# An antibody interface with LSm5, replacement by replacement

The target was LSm5, a U6 snRNA-associated Sm-like protein from Opisthokonta. The site combined one side of a helix with the neighbouring strands, a surface of hydrophobic side chains, charged groups and accessible backbone.

Target sequence: MSSTILPLELIDRCIGSRIWVIMKTGREFTGKLLGFDDYVNMVLEDVTEFETTAEGQKVTNLKQTLLNGNQICMLVPGGNGPDP

Starting antibody Fv: VH: EVQLVQSGAEVKKPGESLKISCKGSGYISTLVYFGWVRQMPGKGLEWMGYIFLYLLVTRYSEKFKVQVTISADKSISTAYLQWSSLKASDTAMYYCARADGPTDAGKALDVWGQGTLVTVSS VL: DIVMTQTPLSLSVTPGQPASISCRSSQSLIPFDGTNALHWYLQKPGQSPQLLIYEASNRFSGVPDRFSGSGSGTDFTLKISRVEAEDVGVYYCMQVRGIPHTFGQGTKVEIK

Computed backbone of the complex, before any changes:
Amino acid sequence: MSSTILPLELIDRCIGSRIWVIMKTGREFTGKLLGFDDYVNMVLEDVTEFETTAEGQKVTNLKQTLLNGNQICMLVPGGNGPDP
Amino acid sequence: EVQLVQSGAEVKKPGESLKISCKGSGYISTLVYFGWVRQMPGKGLEWMGYIFLYLLVTRYSEKFKVQVTISADKSISTAYLQWSSLKASDTAMYYCARADGPTDAGKALDVWGQGTLVTVSS
Amino acid sequence: DIVMTQTPLSLSVTPGQPASISCRSSQSLIPFDGTNALHWYLQKPGQSPQLLIYEASNRFSGVPDRFSGSGSGTDFTLKISRVEAEDVGVYYCMQVRGIPHTFGQGTKVEIK
């Protein structure tokens, strides 16, 4: 049986690295991926949250956060987030 | 200081079940990985798998995936390695080791248990 | 699986002389953020392994400065500038870039 890289194995390779996460709501996060589960719930640290509002882009820094996997739209390994 | 204390040596017969433990001390957080590493007599190190304690998520080397079950009880910071039916080829030293998610370890195994020798003979 | 190949497999060193151990991976160990997913361990006789170098080049706490790691991508080197009696044992490299994580075969270092 030959080895095939499964989607979760690709995300596992990102553990310990910074990622950029784009949520279905349009909120975006960058942070170091500490771990994730089979539902792609993710624990990040050294987090920056980006939110586009009517008054412009809001940036919030968080020490750690848990992202709900069912709200994730896209993962960008190594991403630094949207341009200011 | 963080320490990992493993359960004592085991002498078993083929077909018997076994569950060995690895208890962590000094932890304030569950953002840790417990890994299991096998060393057969006179051989090198083999990674078996890990459990991420916070989410109780396991990952296995395909070689061991059917043969063992990795689990944990995060209320007591303890990881387990379990066989449902031991074989003579399971005779080895089994180490647990941890990687601390918040520190800059990059899944490096920075604290190791003393090892549990498992001997399976007919 | 990512295959880790260590050379030499055995090394006999006069006390006070340098030693060098090579570790080569079958695939690049650099993730997207440029950090090498490669660690070095020492297993002294009768003991559990201990972490020496993490992420290719960072000495772990308490590790003497005679130990250094270098390399990137697929080629990595552990150097001991002056081998001491307490440095005997088996040295392993380990990749954590992919599942399964894999160790090299080990390099046994002895004093002659």

All structures and binding effects described here were computed, not measured. Numbering runs sequentially along each chain; antibody residues are marked VH or VL, and unmarked residues belong to the target. Each candidate was made from the parent, the best design up to that point, and compared with it.

## CDR-L1 beside the helix

The first candidate carried VL p.Pro31Leu, and predicted affinity rose. VL Pro31 had only grazed target Ser17, and the leucine made similarly faint contact with Arg13 and Ser17. Elsewhere, VL Phe32 gained packing against Arg13, and VH Leu31 against Leu34. Proline restricts the backbone, so its removal may have let the loop settle differently. This candidate became the parent.

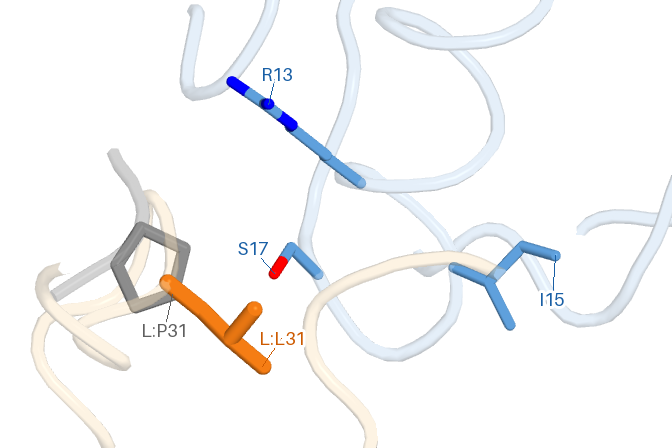
VL p.Pro31Leu near target Arg13, Ile15 and Ser17, with the old side chain gray, the new one orange and target residues blue. Dashes in these pictures mark polar contacts in a single prediction; the description keeps to bonds found in a majority of the models.

## The VH loops along the strands

With VH p.Phe52Thr, in CDR-H2, computed binding went down sharply. The phenylalanine had rested on target Leu34 and Gly35, whereas the candidate could not be placed on the target with confidence. Glycine has no side chain and leaves a flat stretch of strand that a ring can cover; threonine was probably too small for this. The parent was retained.

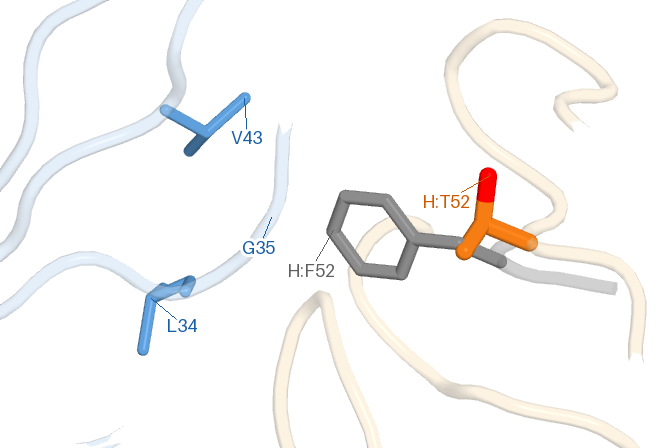
VH p.Phe52Thr laid onto the parent's pose, with target Leu34, Gly35 and Val43.

The pair VH p.Val57Ser + VH p.Gly101Pro outperformed the parent in silico. In CDR-H2, serine kept valine's contact with target Asp37 and added a hydrogen bond to the Phe36 backbone. In CDR-H3, where glycine had made no stable contact, proline lay against Leu34 and hydrogen-bonded through its backbone to Lys32. VH Tyr33 also gained contact with Ile15, while VL Phe32 lost Arg13. The new hydroxyl, a stiffer loop or both could have been responsible, and both replacements were carried forward.

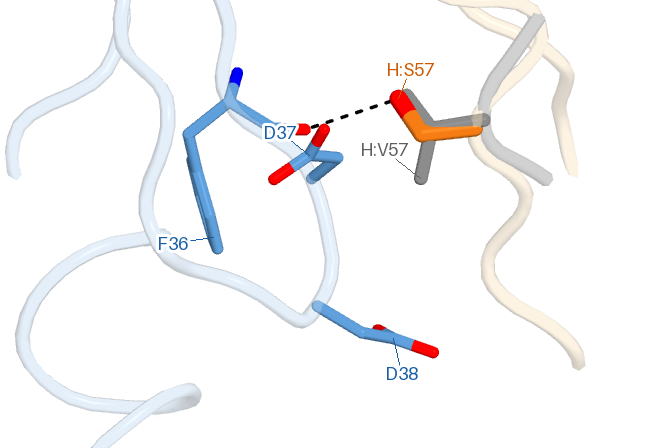
VH p.Val57Ser with target Phe36, Asp37 and Asp38.

VH p.Ser57Arg left predicted affinity about the same. Arginine gave up the backbone hydrogen bond but lay along target Phe36 and Asp37 and formed salt bridges with Asp12 and Asp38. Meanwhile, VH Tyr50 lost its bond to Asp12, VH Phe52 its contact with Leu34, and VH Leu55 its contact with Val43. Gains and losses apparently cancelled, and serine stayed.

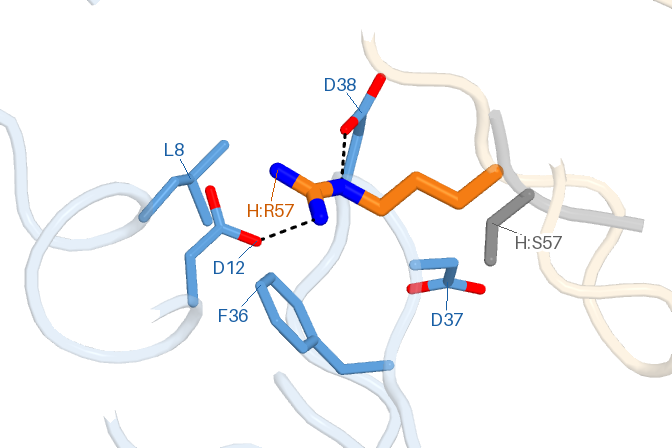
VH p.Ser57Arg with target Leu8, Asp12, Phe36, Asp37 and Asp38.

Combining VH p.Phe52Met + VL p.Leu31Asp made the modelled interaction much weaker. Methionine still reached target Leu34 and Gly35, and aspartate still grazed Ser17, though no longer Arg13. VL Phe32 lost Leu10, while VH Arg59 gained packing against Asp12. These modest shifts hardly explained so large a drop. A flexible chain may have substituted poorly for a flat ring, or the new charge may have disturbed CDR-L1. Neither replacement was kept.

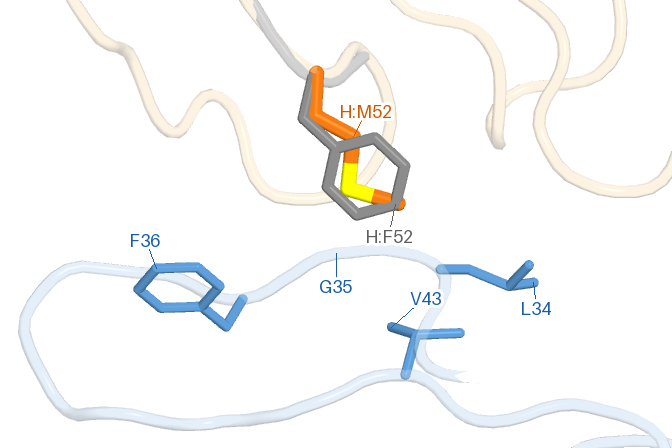
VH p.Phe52Met beside target Leu34, Gly35, Phe36 and Val43.

A candidate with VH p.Tyr50Val + VH p.Arg59Asn, both in CDR-H2, scored below the parent. Tyrosine had hydrogen-bonded to target Asp12, whereas valine made no lasting contact. Arginine's glancing contacts with Leu8 and Phe36 gave way to an equally faint one between asparagine and Asp12. VH Lys107 gained a salt bridge and a hydrogen bond to Asp12, the latter to its backbone, but this apparently did not offset removing a hydroxyl and a positive charge near an acidic surface. The parent stood.

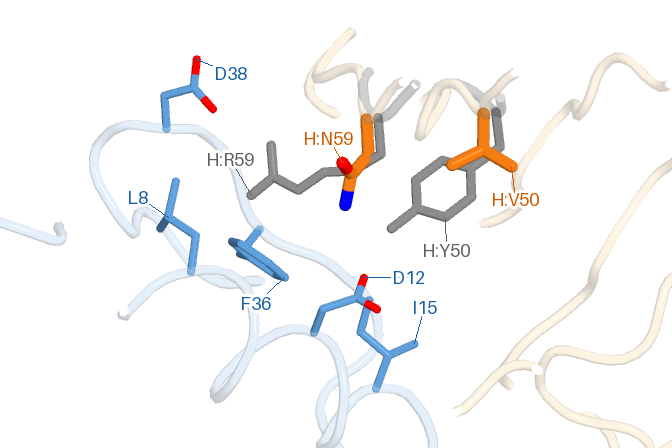
VH p.Tyr50Val + VH p.Arg59Asn with target Leu8, Asp12, Ile15, Phe36 and Asp38.

For VH p.Ser57Met + VL p.Ile99Leu, predicted affinity fell. Methionine lay against target Phe36 and Asp37 but could not reproduce serine's hydrogen bond to the backbone. In CDR-L3, leucine touched Asp12 just as isoleucine had. The missing bond was a plausible cost, although the altered branching in VL could also have mattered. Both were set aside.

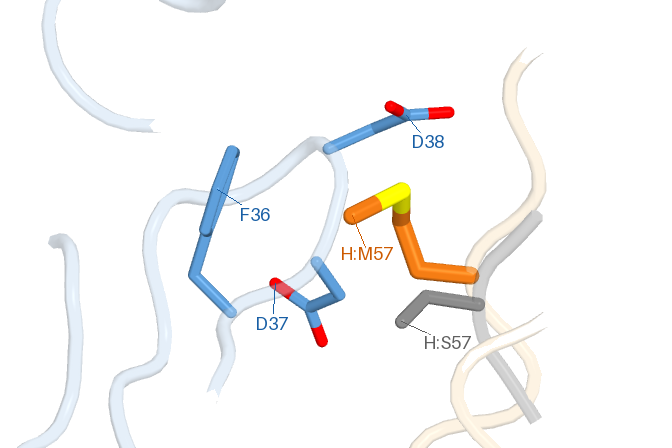
VH p.Ser57Met near target Phe36, Asp37 and Asp38.

VH p.Pro102Ser, in CDR-H3, sent computed binding up. Proline had leaned on target Leu34 and Glu45; serine instead formed a backbone hydrogen bond to Lys32, and VH Lys107 gained a salt bridge with Asp12. Unlike proline, serine has a backbone NH and more freedom to turn, which may have helped the loop align with the strand. This candidate became the parent.

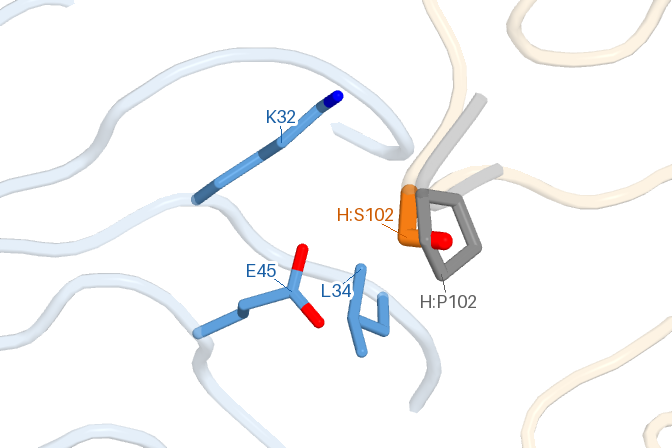
VH p.Pro102Ser with target Lys32, Leu34 and Glu45.

The combination VH p.Tyr33Val + VH p.Ser102Trp underperformed badly in silico. In CDR-H1, tyrosine had set its ring against target Ile15 and hydrogen-bonded to the Leu34 backbone; the short valine did neither. Tryptophan preserved the backbone bond to Lys32 and added packing against Glu45, while VL Phe32 lost Leu10. Losing tyrosine's double role seemed the likelier cause, though tryptophan's bulk could not be excluded. Neither was adopted.

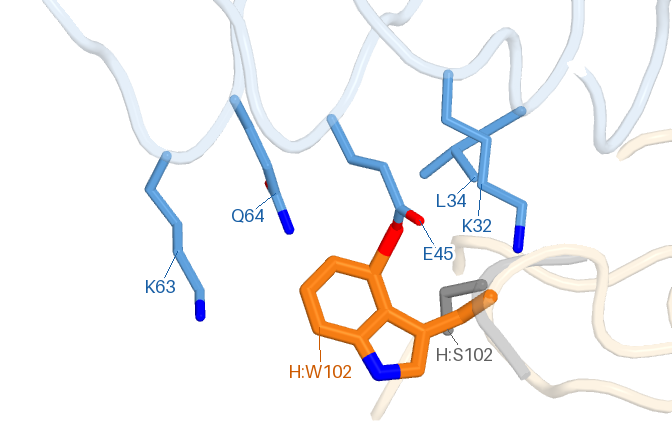
VH p.Ser102Trp with target Lys32, Leu34, Glu45, Lys63 and Gln64.

After VH p.Phe52Asn, predicted affinity fell steeply. Asparagine only skimmed target Leu34 and Gly35, which the ring had covered. VH Tyr33 lost its bond to Leu34, VH Tyr54 lost Val43, and VH Leu55 lost Asp37. New contacts from VH Leu55 to Gly35 and VH Pro101 to Ile15 did not compensate. This single replacement suggested that the ring also held its neighbours in position, and phenylalanine stayed.

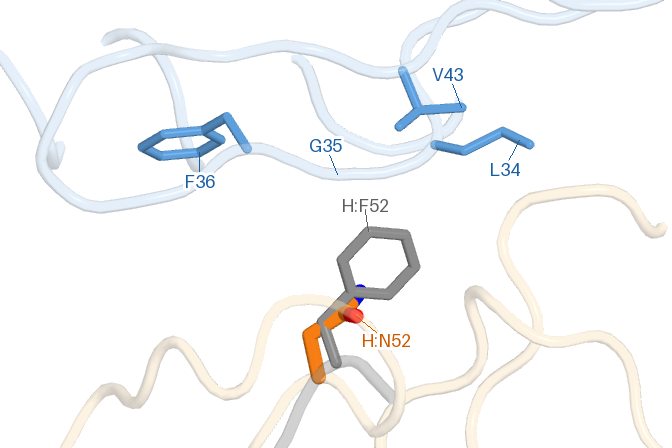
VH p.Phe52Asn beside target Leu34, Gly35, Phe36 and Val43.

VH p.Phe52Val + VH p.Pro101Tyr scored far below the parent and was dropped. Both original residues had rested on target Leu34, with phenylalanine also covering Gly35 and proline bonding to Lys32. No reliable arrangement of the new complex emerged, so its contacts could not be read. The result fitted a need for the ring at VH position 52 without separating the two replacements.

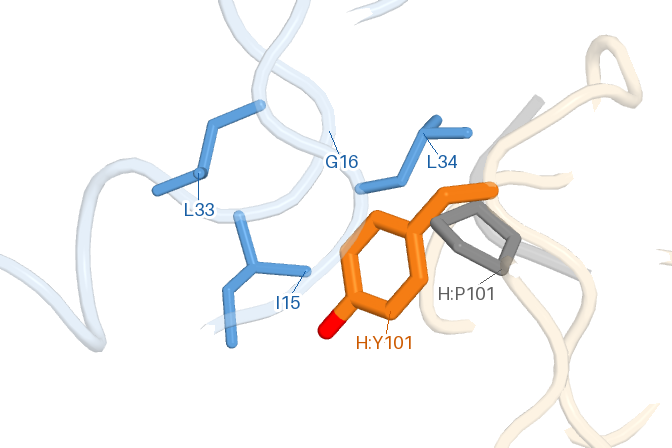
VH p.Pro101Tyr laid onto the parent's pose, with target Ile15, Gly16, Leu33 and Leu34.

## The strand surface and the helix at Asp12

With VH p.Leu55Phe + VH p.Lys107Leu, the modelled interaction got stronger. In CDR-H2, leucine had contacted target Phe36, Asp37 and Val43; phenylalanine kept these and extended to Gly35, Asn41, Met42 and Leu66. In CDR-H3, the new leucine retained lysine's packing against Ile15 but not its salt bridge with Asp12. VH Tyr50 also lost its bond to Asp12. Broader coverage of the strands plausibly outweighed these polar losses, though a nonpolar neighbour for Ile15 may have helped too. Both replacements passed into the parent.

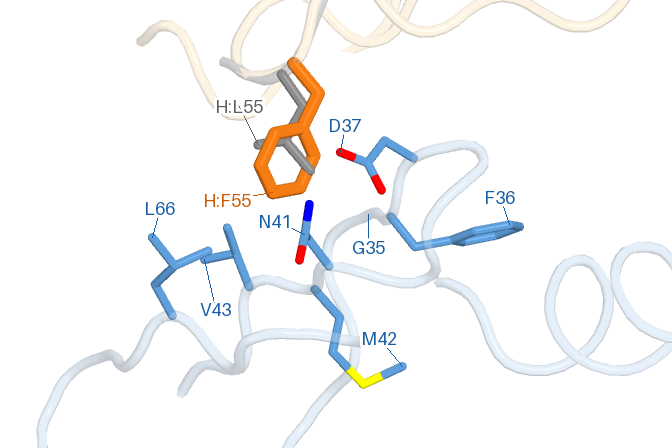
VH p.Leu55Phe among target Gly35, Phe36, Asp37, Asn41, Met42, Val43 and Leu66.

The charge reversal VH p.Arg59Glu drove computed binding far down. In this parent, arginine formed a salt bridge with target Asp12. Glutamate put a negative charge beside that same carboxylate, and a hydrogen bond that VH Ser102 had by then formed with Glu45 disappeared. Exchanging attraction for repulsion was the likely explanation, and arginine was kept.

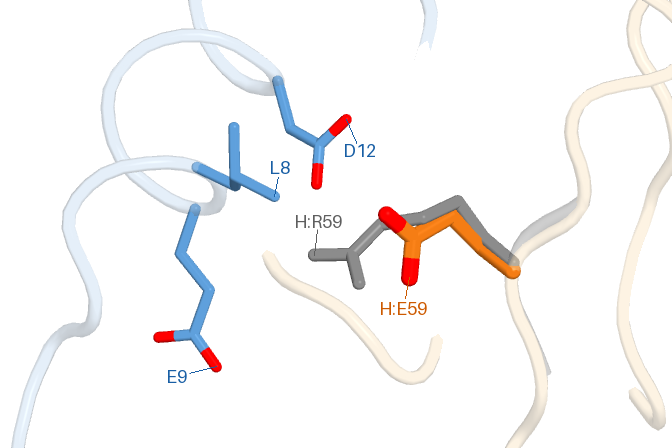
VH p.Arg59Glu near target Leu8, Glu9 and Asp12.

## Around Ile15, Ser17 and the adjoining strand

VL p.Asp33Asn, in CDR-L1, scored about level with the parent. Aspartate had hydrogen-bonded to target Ser17, whereas the similarly sized, neutral asparagine merely brushed it. Neither that bond nor the charge appeared to contribute much, and the parent was unchanged.

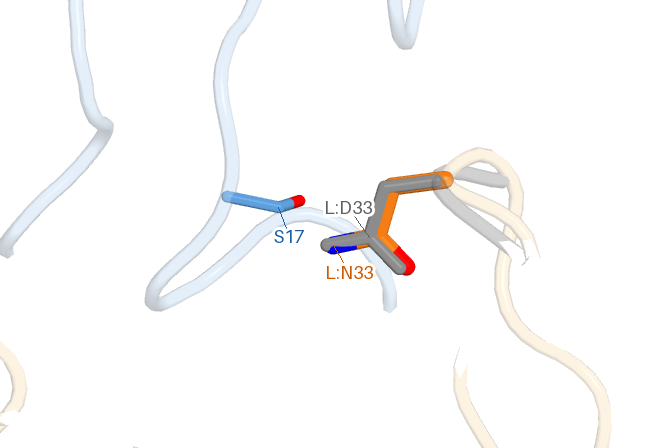
VL p.Asp33Asn beside target Ser17.

The candidate bearing VH p.Tyr33Thr + VH p.Ser57Tyr underperformed in silico. Threonine lost both the packing against target Ile15 and the bond to the Leu34 backbone. VH Tyr57 spread over Phe36, Asp37 and Asp38, hydrogen-bonding to Asp38 in place of the Phe36 backbone. VH Pro101 gained Ile15, and VH Ser102 lost its bond to Glu45. The added contacts apparently could not repay the lost ones, and neither replacement went forward.

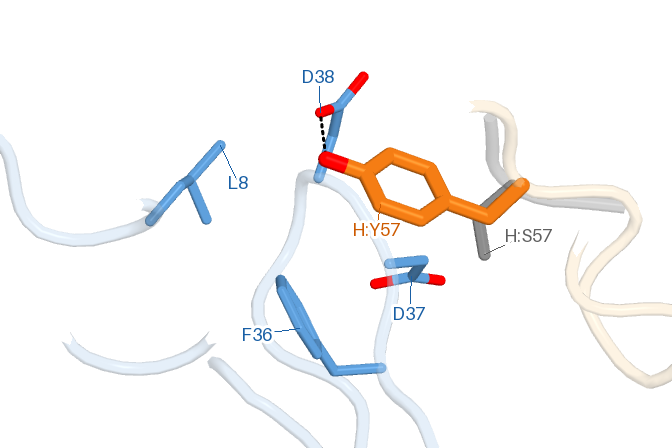
VH p.Ser57Tyr with target Leu8, Phe36, Asp37 and Asp38.

On its own, VH p.Pro101Tyr made the modelled interaction much weaker. Tyrosine kept the backbone bond to target Lys32 but lay against Ile15 and Gly16 instead of Leu34. VH Ser102 lost its bonds to Lys32 and Glu45, and VL Asp33 its bond to Ser17. The compact, rigid proline had probably held CDR-H3 in a shape that served its neighbour as well, and it was retained.

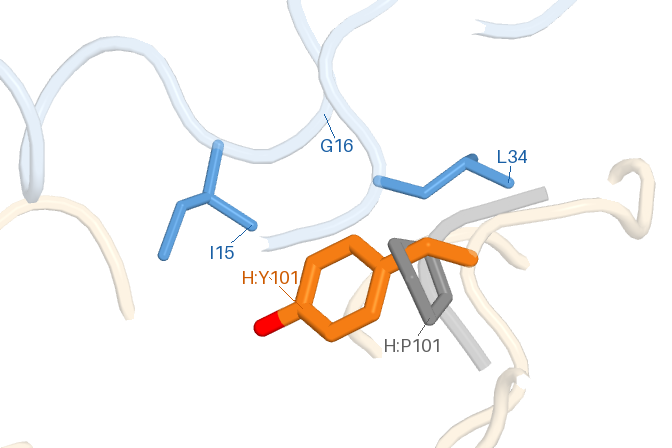
VH p.Pro101Tyr with target Ile15, Gly16 and Leu34.

## The whole interface

The best design carried VH p.Leu55Phe + VH p.Val57Ser + VH p.Gly101Pro + VH p.Pro102Ser + VH p.Lys107Leu + VL p.Pro31Leu. Its predicted affinity was far above that of the starting Fv, and its interface was modelled with confidence.

Its sequence: VH: EVQLVQSGAEVKKPGESLKISCKGSGYISTLVYFGWVRQMPGKGLEWMGYIFLYFLSTRYSEKFKVQVTISADKSISTAYLQWSSLKASDTAMYYCARADPSTDAGLALDVWGQGTLVTVSS VL: DIVMTQTPLSLSVTPGQPASISCRSSQSLILFDGTNALHWYLQKPGQSPQLLIYEASNRFSGVPDRFSGSGSGTDFTLKISRVEAEDVGVYYCMQVRGIPHTFGQGTKVEIK

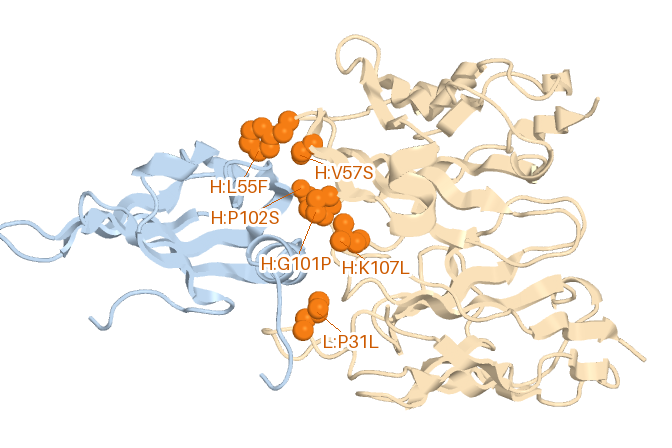
The whole final complex, with the target pale blue, the binder pale orange and side chains that differ from the start as orange spheres.

The predictions favored aromatic coverage of the target's strands: VH Phe52 over Leu34 and Gly35, VH Phe55 reaching toward Val43 and Leu66, and VH Tyr33 linking Ile15 to the Leu34 backbone. They also favored a small hydrogen-bonding residue, VH Ser57, beside the Phe36 backbone. Among these positions, the evidence was firmest for VH Phe52; the others rested mainly on paired replacements.

In CDR-H3, the preferred arrangement was rigid VH Pro101 followed by flexible VH Ser102, both bonding through their backbones to Lys32. Along the helix, the best model placed positive VH Arg59 opposite Asp12, nonpolar VH Leu107 by Ile15, and VL Phe32 against Leu10, Arg13 and Cys14, with leucine preferred to proline at VL position 31.

The predictions argued against smaller or nonaromatic residues at VH positions 33 and 52, a bulky ring at VH position 101, and a negative charge facing Asp12. Extra salt bridges brought no computed benefit when they came at the expense of existing packing and hydrogen bonds.